Substitutions in a nanobody designed against a phytocyanin domain

The target was a phytocyanin domain-containing protein from lamiids, possibly just one domain of it: MKMQNHQNLLIKFSLLLIIILHHESYAMQHLVGDSIWTIPPTNNFYTNWSSSQVFFPGDTLYFQFDPEFYNVMQVSRREYGYCTSNQAYKVFNDGPLNITLIESGVFYYMCNILNYCELGQKFSVTVLQNSSNNYVPPPSTSS

The starting binder was this nanobody, numbered sequentially along the chain: EVQLVESGGGLVQAGGSLRLSCVASGIIIRNHVMAWYRQPPGNERDWVATIRGEKADYADSVKGRFTVSRDNAKNTLYLQMNSLEPEDTATYYCWDALNRIWGQGTLVTVSS

The two are predicted to dock like this:
Amino acid sequence: MKMQNHQNLLIKFSLLLIIILHHESYAMQHLVGDSIWTIPPTNNFYTNWSSSQVFFPGDTLYFQFDPEFYNVMQVSRREYGYCTSNQAYKVFNDGPLNITLIESGVFYYMCNILNYCELGQKFSVTVLQNSSNNYVPPPSTSS
Amino acid sequence: EVQLVESGGGLVQAGGSLRLSCVASGIIIRNHVMAWYRQPPGNERDWVATIRGEKADYADSVKGRFTVSRDNAKNTLYLQMNSLEPEDTATYYCWDALNRIWGQGTLVTVSS
């Protein structure tokens, strides 16, 4: 009886520690622009938002919008620069929308309606490698 | 000169109503994406509502209480605000998304 209560307490304690450790490694959901996906107030609004975030594989981008107003295109770096989407990698004409970031790299998103992209409805995401996948040399004094 | 001029703000008791107007001059706002934003004291501007054509969209905090509309003949955007709450206290700004032009704002104060 005392042994079984001790085992149950250890199991609960171990499950709590696992939950705590897993919580720290959980994928993040990023609300794009911290508000609705829209024509922004300034050209650099979404660029500033993206630069204030840290992205890892497994995270999601959440686009909050009514699809009668906007859409989302994943495009090449070139098309991002010119605000074109003729050869978009992915087209999302429905919303609200979650996009899972699968791999590290730089990815480009825009709205292709009228001139909204030129008005700043676009951004890039730099997705970092997970710390477990990055080699970081042990701290050493070069010796 | 291109201007957006808001009016209709003021002091109102909680549960009351106000109608804000935004008169555009120097541009024609028909079919523009237009929006209302508000800036509570000491805070950032928050999105309230957007209109494009006849379609409107609203922030969750104002859905069912606020209605955005446009009178193209008067070149005017409206915000009807019903069931006002003290947290609706803010300076309200009209915005033309396509020209990136802000109005000067109109203060709405909701007292309990």

All structures and binding effects here were computed, and confirming them would take experiments.

The first trial made p.Ala56Ser and p.Arg100Lys in the binder. Ala56 in CDR2 only grazed target Phe69, while Arg100 in CDR3 hydrogen-bonded to target Asn43 and the backbone of Leu119, and also lay against that leucine. Relative to the starting design, the pair weakened the predicted association, so the start remained the reference. The variant could not be placed reliably. Lysine keeps the charge but may not bridge two partners as arginine's broad guanidinium group can.

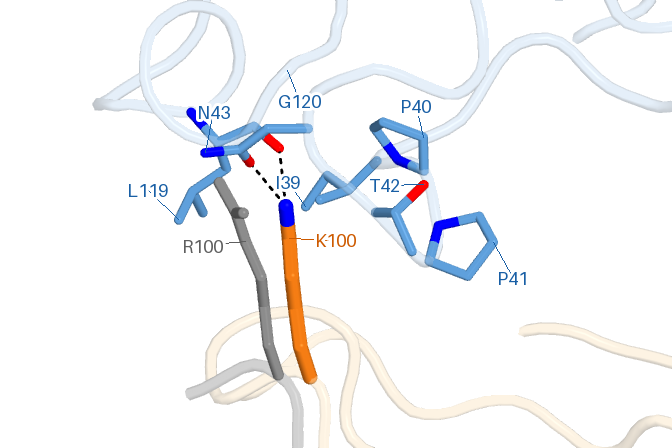
Binder p.Arg100Lys, with the old side chain gray and the new one orange, beside target Pro41, Asn43 and Leu119 in blue. Dashes in these pictures mark polar contacts in a single prediction; the discussion ignores those that don't recur across predictions.

The second trial put p.Arg30Ser and p.Val33Leu into CDR1. Arg30 had no lasting target contact, and Val33 rested on target Ile39. The outcome was a large gain in predicted binding, and this became the reference. Ser30 found no steady partner either, while Leu33 now met target Tyr70. A longer hydrophobic side chain reaching an aromatic ring seemed the likelier cause, although the two substitutions were not separated.

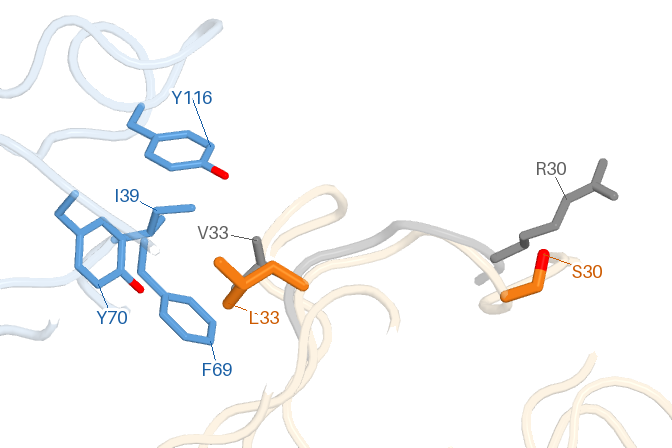
Binder p.Val33Leu and p.Arg30Ser, with target Ile39, Phe69, Tyr70 and Tyr116.

The third trial introduced p.Thr50Ile and p.Asp57Thr in CDR2. Both old residues touched target Phe69, and Asp57 also sat near the like charge of target Asp66. The result was a better predicted binder, and both substitutions were kept. Ile50 and Thr57 stayed on the ring, with Thr57 also packing against target Asp66. Elsewhere, binder Asp46 gained a hydrogen bond to target Ser35, and binder Arg100 lost a contact with target Thr42. Isoleucine probably gave the ring a more hydrophobic neighbor, while neutral threonine may have relieved repulsion.

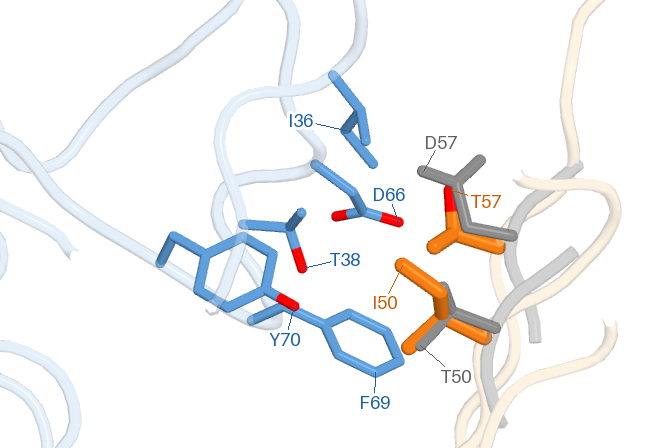
Binder p.Thr50Ile and p.Asp57Thr, with target Ile36, Asp66, Phe69 and Tyr70.

The fourth trial combined p.Ile51Ser and p.Thr57Arg, also in CDR2. Ile51 brushed target Phe69, and Thr57 lay against target Asp66 and Phe69. The pair was predicted to impair binding severely and was dropped. No dependable complex emerged. Arginine might have been too bulky here despite the nearby acid, or serine might have removed hydrophobic support from the loop.

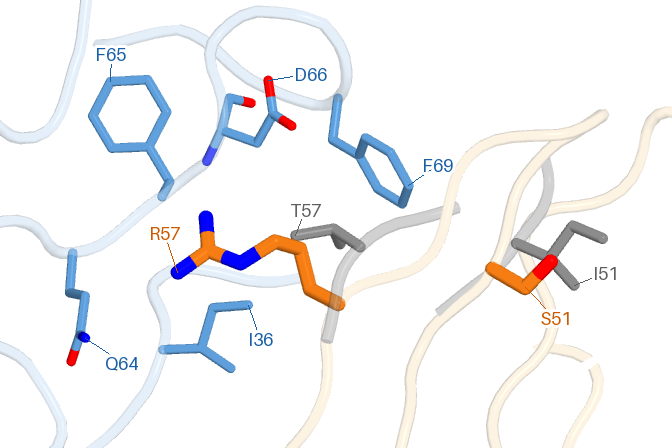
Binder p.Thr57Arg and p.Ile51Ser, with target Gln64, Asp66 and Phe69.

The fifth trial made p.Ala56Pro, at the fringe of target Phe69, and p.Arg100Tyr, replacing the link to target Asn43 and Leu119. With these introduced, the computed verdict was a large impairment, and the reference stood. The binding geometry was uncertain. A rigid, neutral tyrosine would struggle to reproduce arginine's hydrogen bonds, and proline could have distorted the CDR2 backbone.

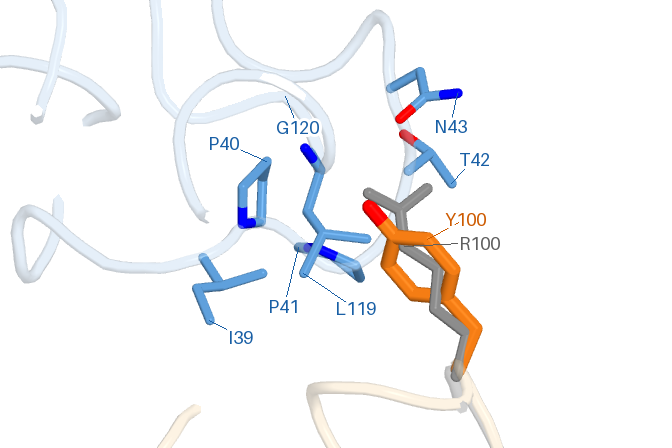
Binder p.Arg100Tyr laid onto the reference pose, with target Pro41, Asn43 and Leu119.

The sixth trial paired p.Leu33Trp with p.Arg100His. By then Leu33 contacted both Tyr70 and Tyr116 of the target, and Arg100 still held target Asn43 and Leu119. Relative to the reference, the pair greatly weakened the modelled association and was discarded. There was no trustworthy structure to inspect, but tryptophan may have crowded the tyrosines, and histidine may have fallen short of arginine's partners.

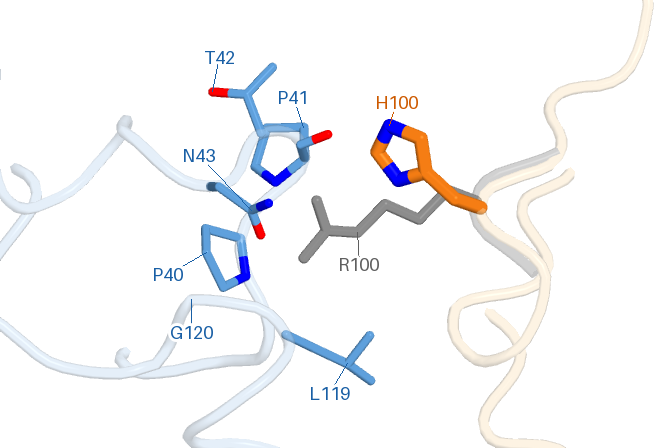
Binder p.Arg100His superimposed on the reference pose, with target Thr42, Asn43 and Leu119.

The seventh trial changed the same positions with p.Leu33Val and p.Arg100Gln, shortening the residue on the target's tyrosines and neutralizing the one on its Asn43 and Leu119. The outcome was a large loss of predicted binding, so neither was kept. The nanobody found no convincing placement. Glutamine can donate hydrogen bonds but has less reach than arginine, and the return to valine could itself have accounted for much of the loss.

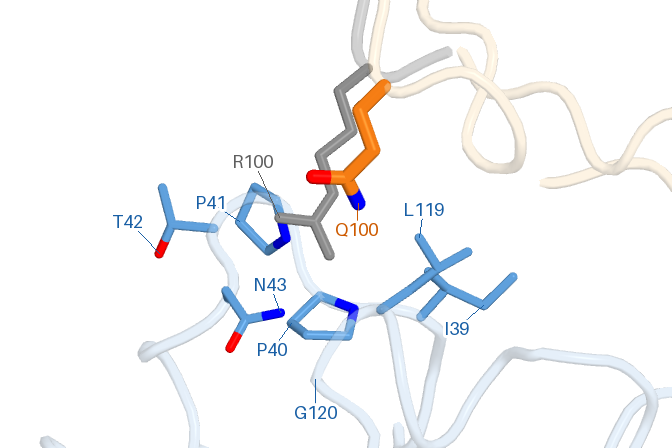
Binder p.Arg100Gln, with target Pro41, Asn43 and Leu119.

The eighth trial made p.Asn31Asp in CDR1 and p.Leu98Asn in CDR3. Asn31 had no steady partner on the target, and Leu98 only skimmed target Ile39, Asn115 and Leu119. This gave a better binder in the prediction, and it became the reference. Asp31 still made no persistent contact, and Asn98 merely brushed target Leu119. The contacts did not explain the gain or show which substitution mattered.

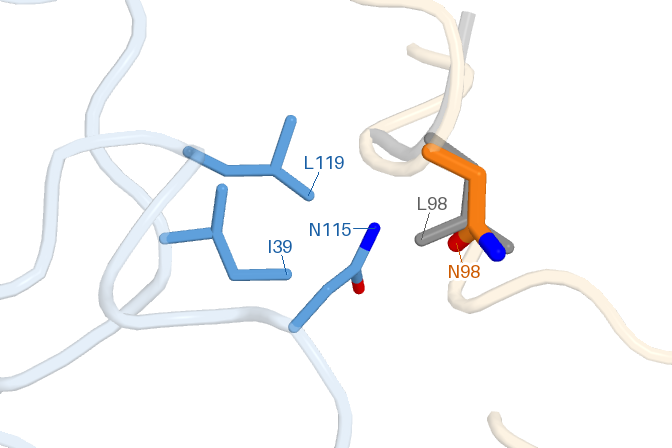
Binder p.Leu98Asn, with target Ile39, Asn115 and Leu119.

The ninth trial brought in p.Ile51Thr and p.Arg100Met. Ile51 lightly touched target Phe69, while Arg100 bridged target Asn43 and Leu119. The substitutions were predicted to impair binding greatly and were set aside. The model left the new contacts unresolved. Methionine offers a long, flexible chain but no hydrogen-bond donor, suggesting that packing alone was insufficient at position 100, though the polar replacement at 51 may share the blame.

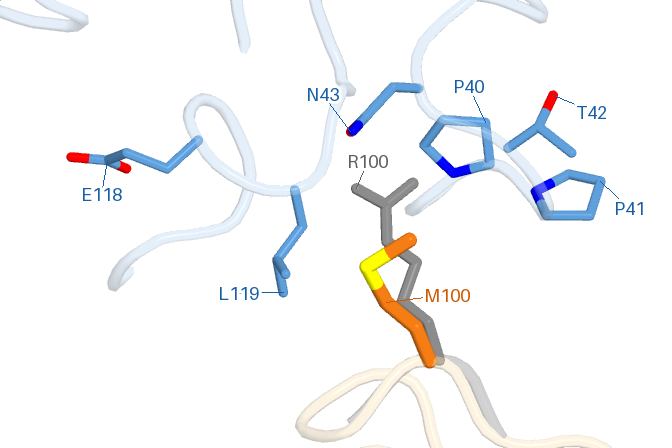
Binder p.Arg100Met overlaid on the reference pose, with target Asn43, Glu118 and Leu119.

The tenth trial combined p.Leu33Val with p.Asn98Asp. Leu33 rested against target Tyr70 and Tyr116, and Asn98 sat at the edge of target Leu119. With both in place, the computed verdict was a severe impairment, and the reference was unchanged. Val33 scarcely reached the tyrosines, while Asp98 kept the same glancing contact. Lost packing was the natural reading, consistent with the second trial, although the added negative charge could also have cost something.

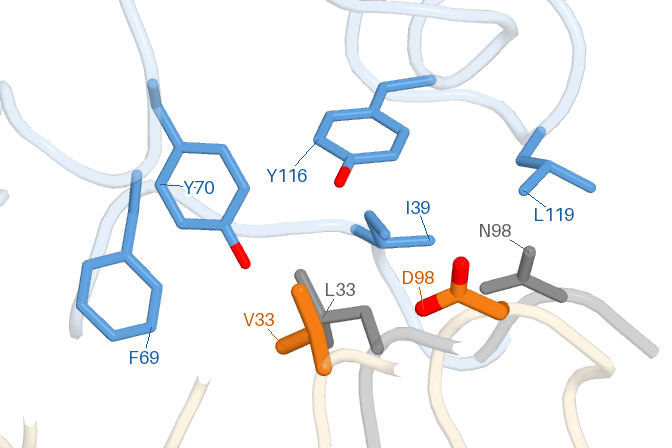
Binder p.Leu33Val and p.Asn98Asp, with target Tyr70, Tyr116 and Leu119.

The eleventh trial made p.Leu33Met and p.Arg52Trp. Leu33 lay on the target's tyrosine pair. Arg52 in CDR2 hydrogen-bonded to target Tyr116 and the backbone of Glu68 and Phe69, and also leaned on Phe69. Compared with the reference, the predicted association was far weaker, and the pair was rejected. No reliable arrangement was found. Tryptophan probably could not replace arginine's spread of hydrogen-bond donors, and methionine's own effect remained unknown.

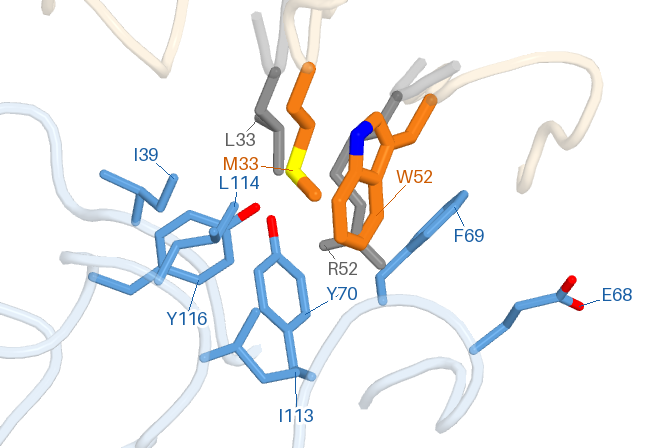
Binder p.Arg52Trp and p.Leu33Met, with target Glu68, Phe69, Tyr70 and Tyr116.

The twelfth trial introduced p.Thr57Val, where threonine met target Asp66 and Phe69, and p.Arg100Asn, where arginine engaged target Asn43 and Leu119. The outcome was a steep loss of computed binding, and neither went forward. The complex was poorly defined. Asparagine was probably too short to span both partners, while valine kept threonine's shape but removed a hydroxyl that may have suited the neighboring acid.

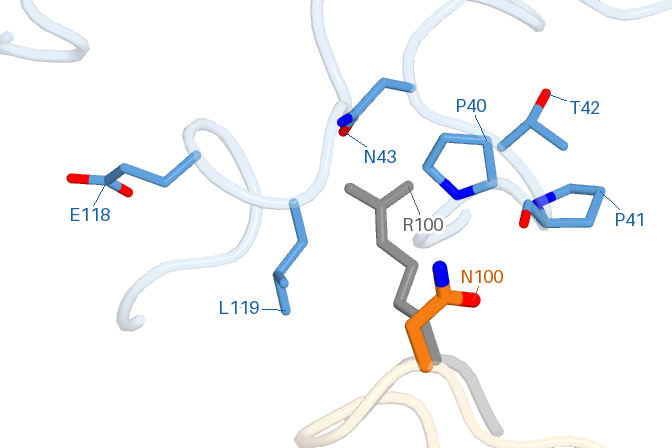
Binder p.Arg100Asn laid onto the reference pose, with target Thr42, Asn43 and Leu119.

The thirteenth trial made p.Leu33Gln and p.Thr57Gln. The leucine had contacted target Tyr70 and Tyr116, and the threonine target Asp66 and Phe69. The result was a worse predicted binder, so the reference stayed. Gln33 hydrogen-bonded to target Thr38 and Tyr70, and Gln57 retained only target Phe69. Binder Trp47 also gained a hydrogen bond to target Ser35, and binder Arg100 regained target Thr42. The new bonds apparently did not repay the lost packing, perhaps because polar groups must give up water to form them.

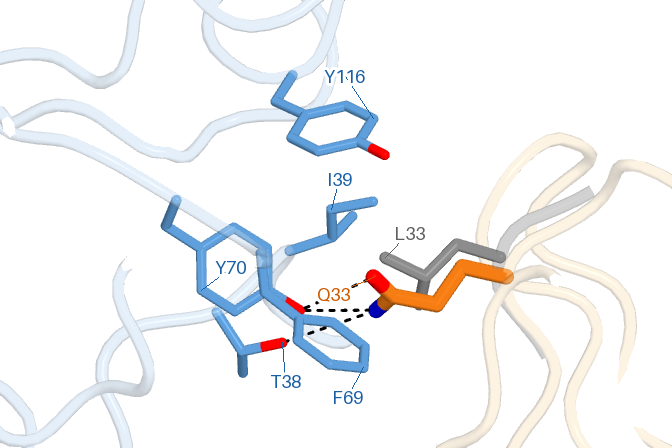
Binder p.Leu33Gln, with target Thr38, Tyr70 and Tyr116.

The fourteenth trial paired p.Ile50Thr with p.Arg52Lys. Both old residues lay against target Phe69, and Arg52 also bonded to target Tyr116 and the backbone of Glu68 and Phe69. The pair was predicted to impair binding sharply and was not retained. Thr50 and Lys52 still touched the ring, but position 52 lost its hydrogen bonds, and the bond from binder Asp46 to target Ser35 disappeared too. Positive charge alone thus seemed inadequate at 52, although giving up isoleucine may have contributed.

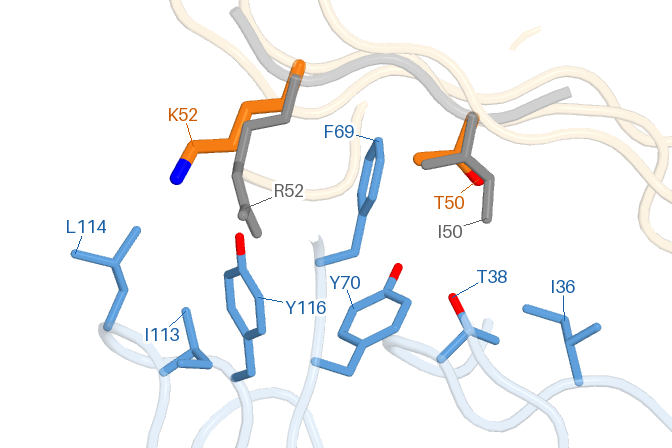
Binder p.Arg52Lys and p.Ile50Thr, with target Phe69, Tyr70 and Tyr116.

The fifteenth trial made p.Lys55Gly and p.Arg100Ser. Lys55 in CDR2 rested on target Phe69, and Arg100 spanned target Asn43 and Leu119. With these introduced, the computed verdict was a large impairment, and the reference held. The variant had no credible bound position. Such small residues presumably withdrew contacts from two parts of the site at once, and glycine may also have loosened the loop.

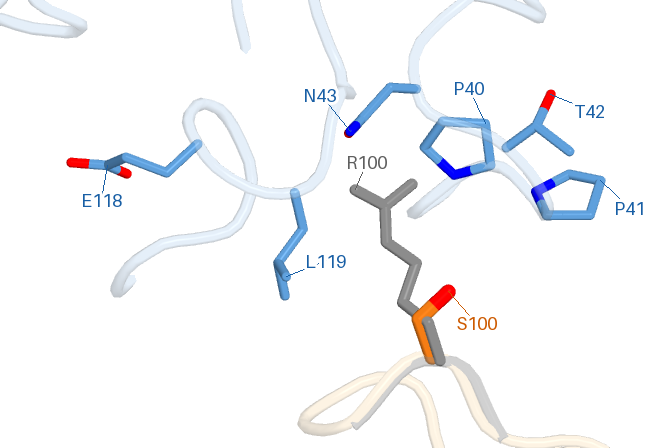
Binder p.Arg100Ser overlaid on the reference pose, with target Pro41, Asn43 and Leu119.

The best design overall came from the eighth trial and carried p.Arg30Ser, p.Asn31Asp, p.Val33Leu, p.Thr50Ile, p.Asp57Thr and p.Leu98Asn. Its interface was modelled with confidence, and it was predicted to bind far better than the start. Its sequence was: EVQLVESGGGLVQAGGSLRLSCVASGIIISDHLMAWYRQPPGNERDWVAIIRGEKATYADSVKGRFTVSRDNAKNTLYLQMNSLEPEDTATYYCWDANNRIWGQGTLVTVSS

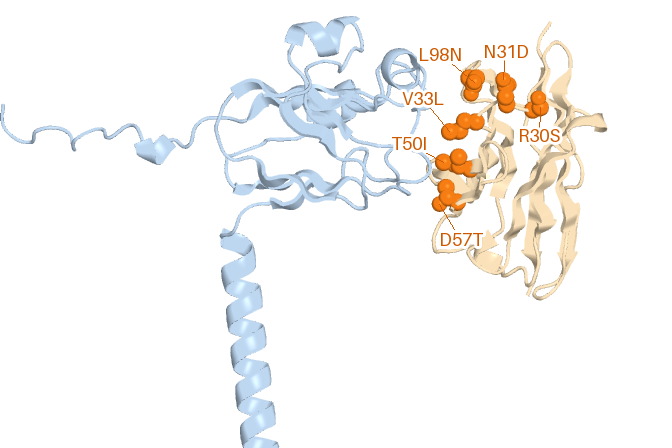
The whole final complex, with the target pale blue, the binder pale orange and the side chains that differ from the start as orange spheres.

Taken together, the predictions favored a binder that covered the target's aromatic rings and hydrogen-bonded to the backbone nearby. They preferred a medium-sized hydrophobic residue, leucine, at binder position 33 against target Tyr70 and Tyr116. Around target Phe69 they favored the binder's hydrophobic Ile50, long Lys55 and small, neutral Thr57, the last also beside target Asp66. Arginine was preferred at both 52 and 100, probably for its reach and multiple donors, the first engaging target Glu68, Phe69 and Tyr116, and the second target Asn43 and Leu119. Binder Asp46, Trp47, Trp95 and Ala97 completed the interface on target Ser35, Ile36, Pro41 and Ile39, respectively, but were never varied.

The predictions argued against replacing either arginine, even with lysine, and against shorter, bulkier or polar residues at 33, charged or long ones at 57, and small polar ones at 51. Because every trial changed two residues, each of these preferences remains an inference from paired substitutions.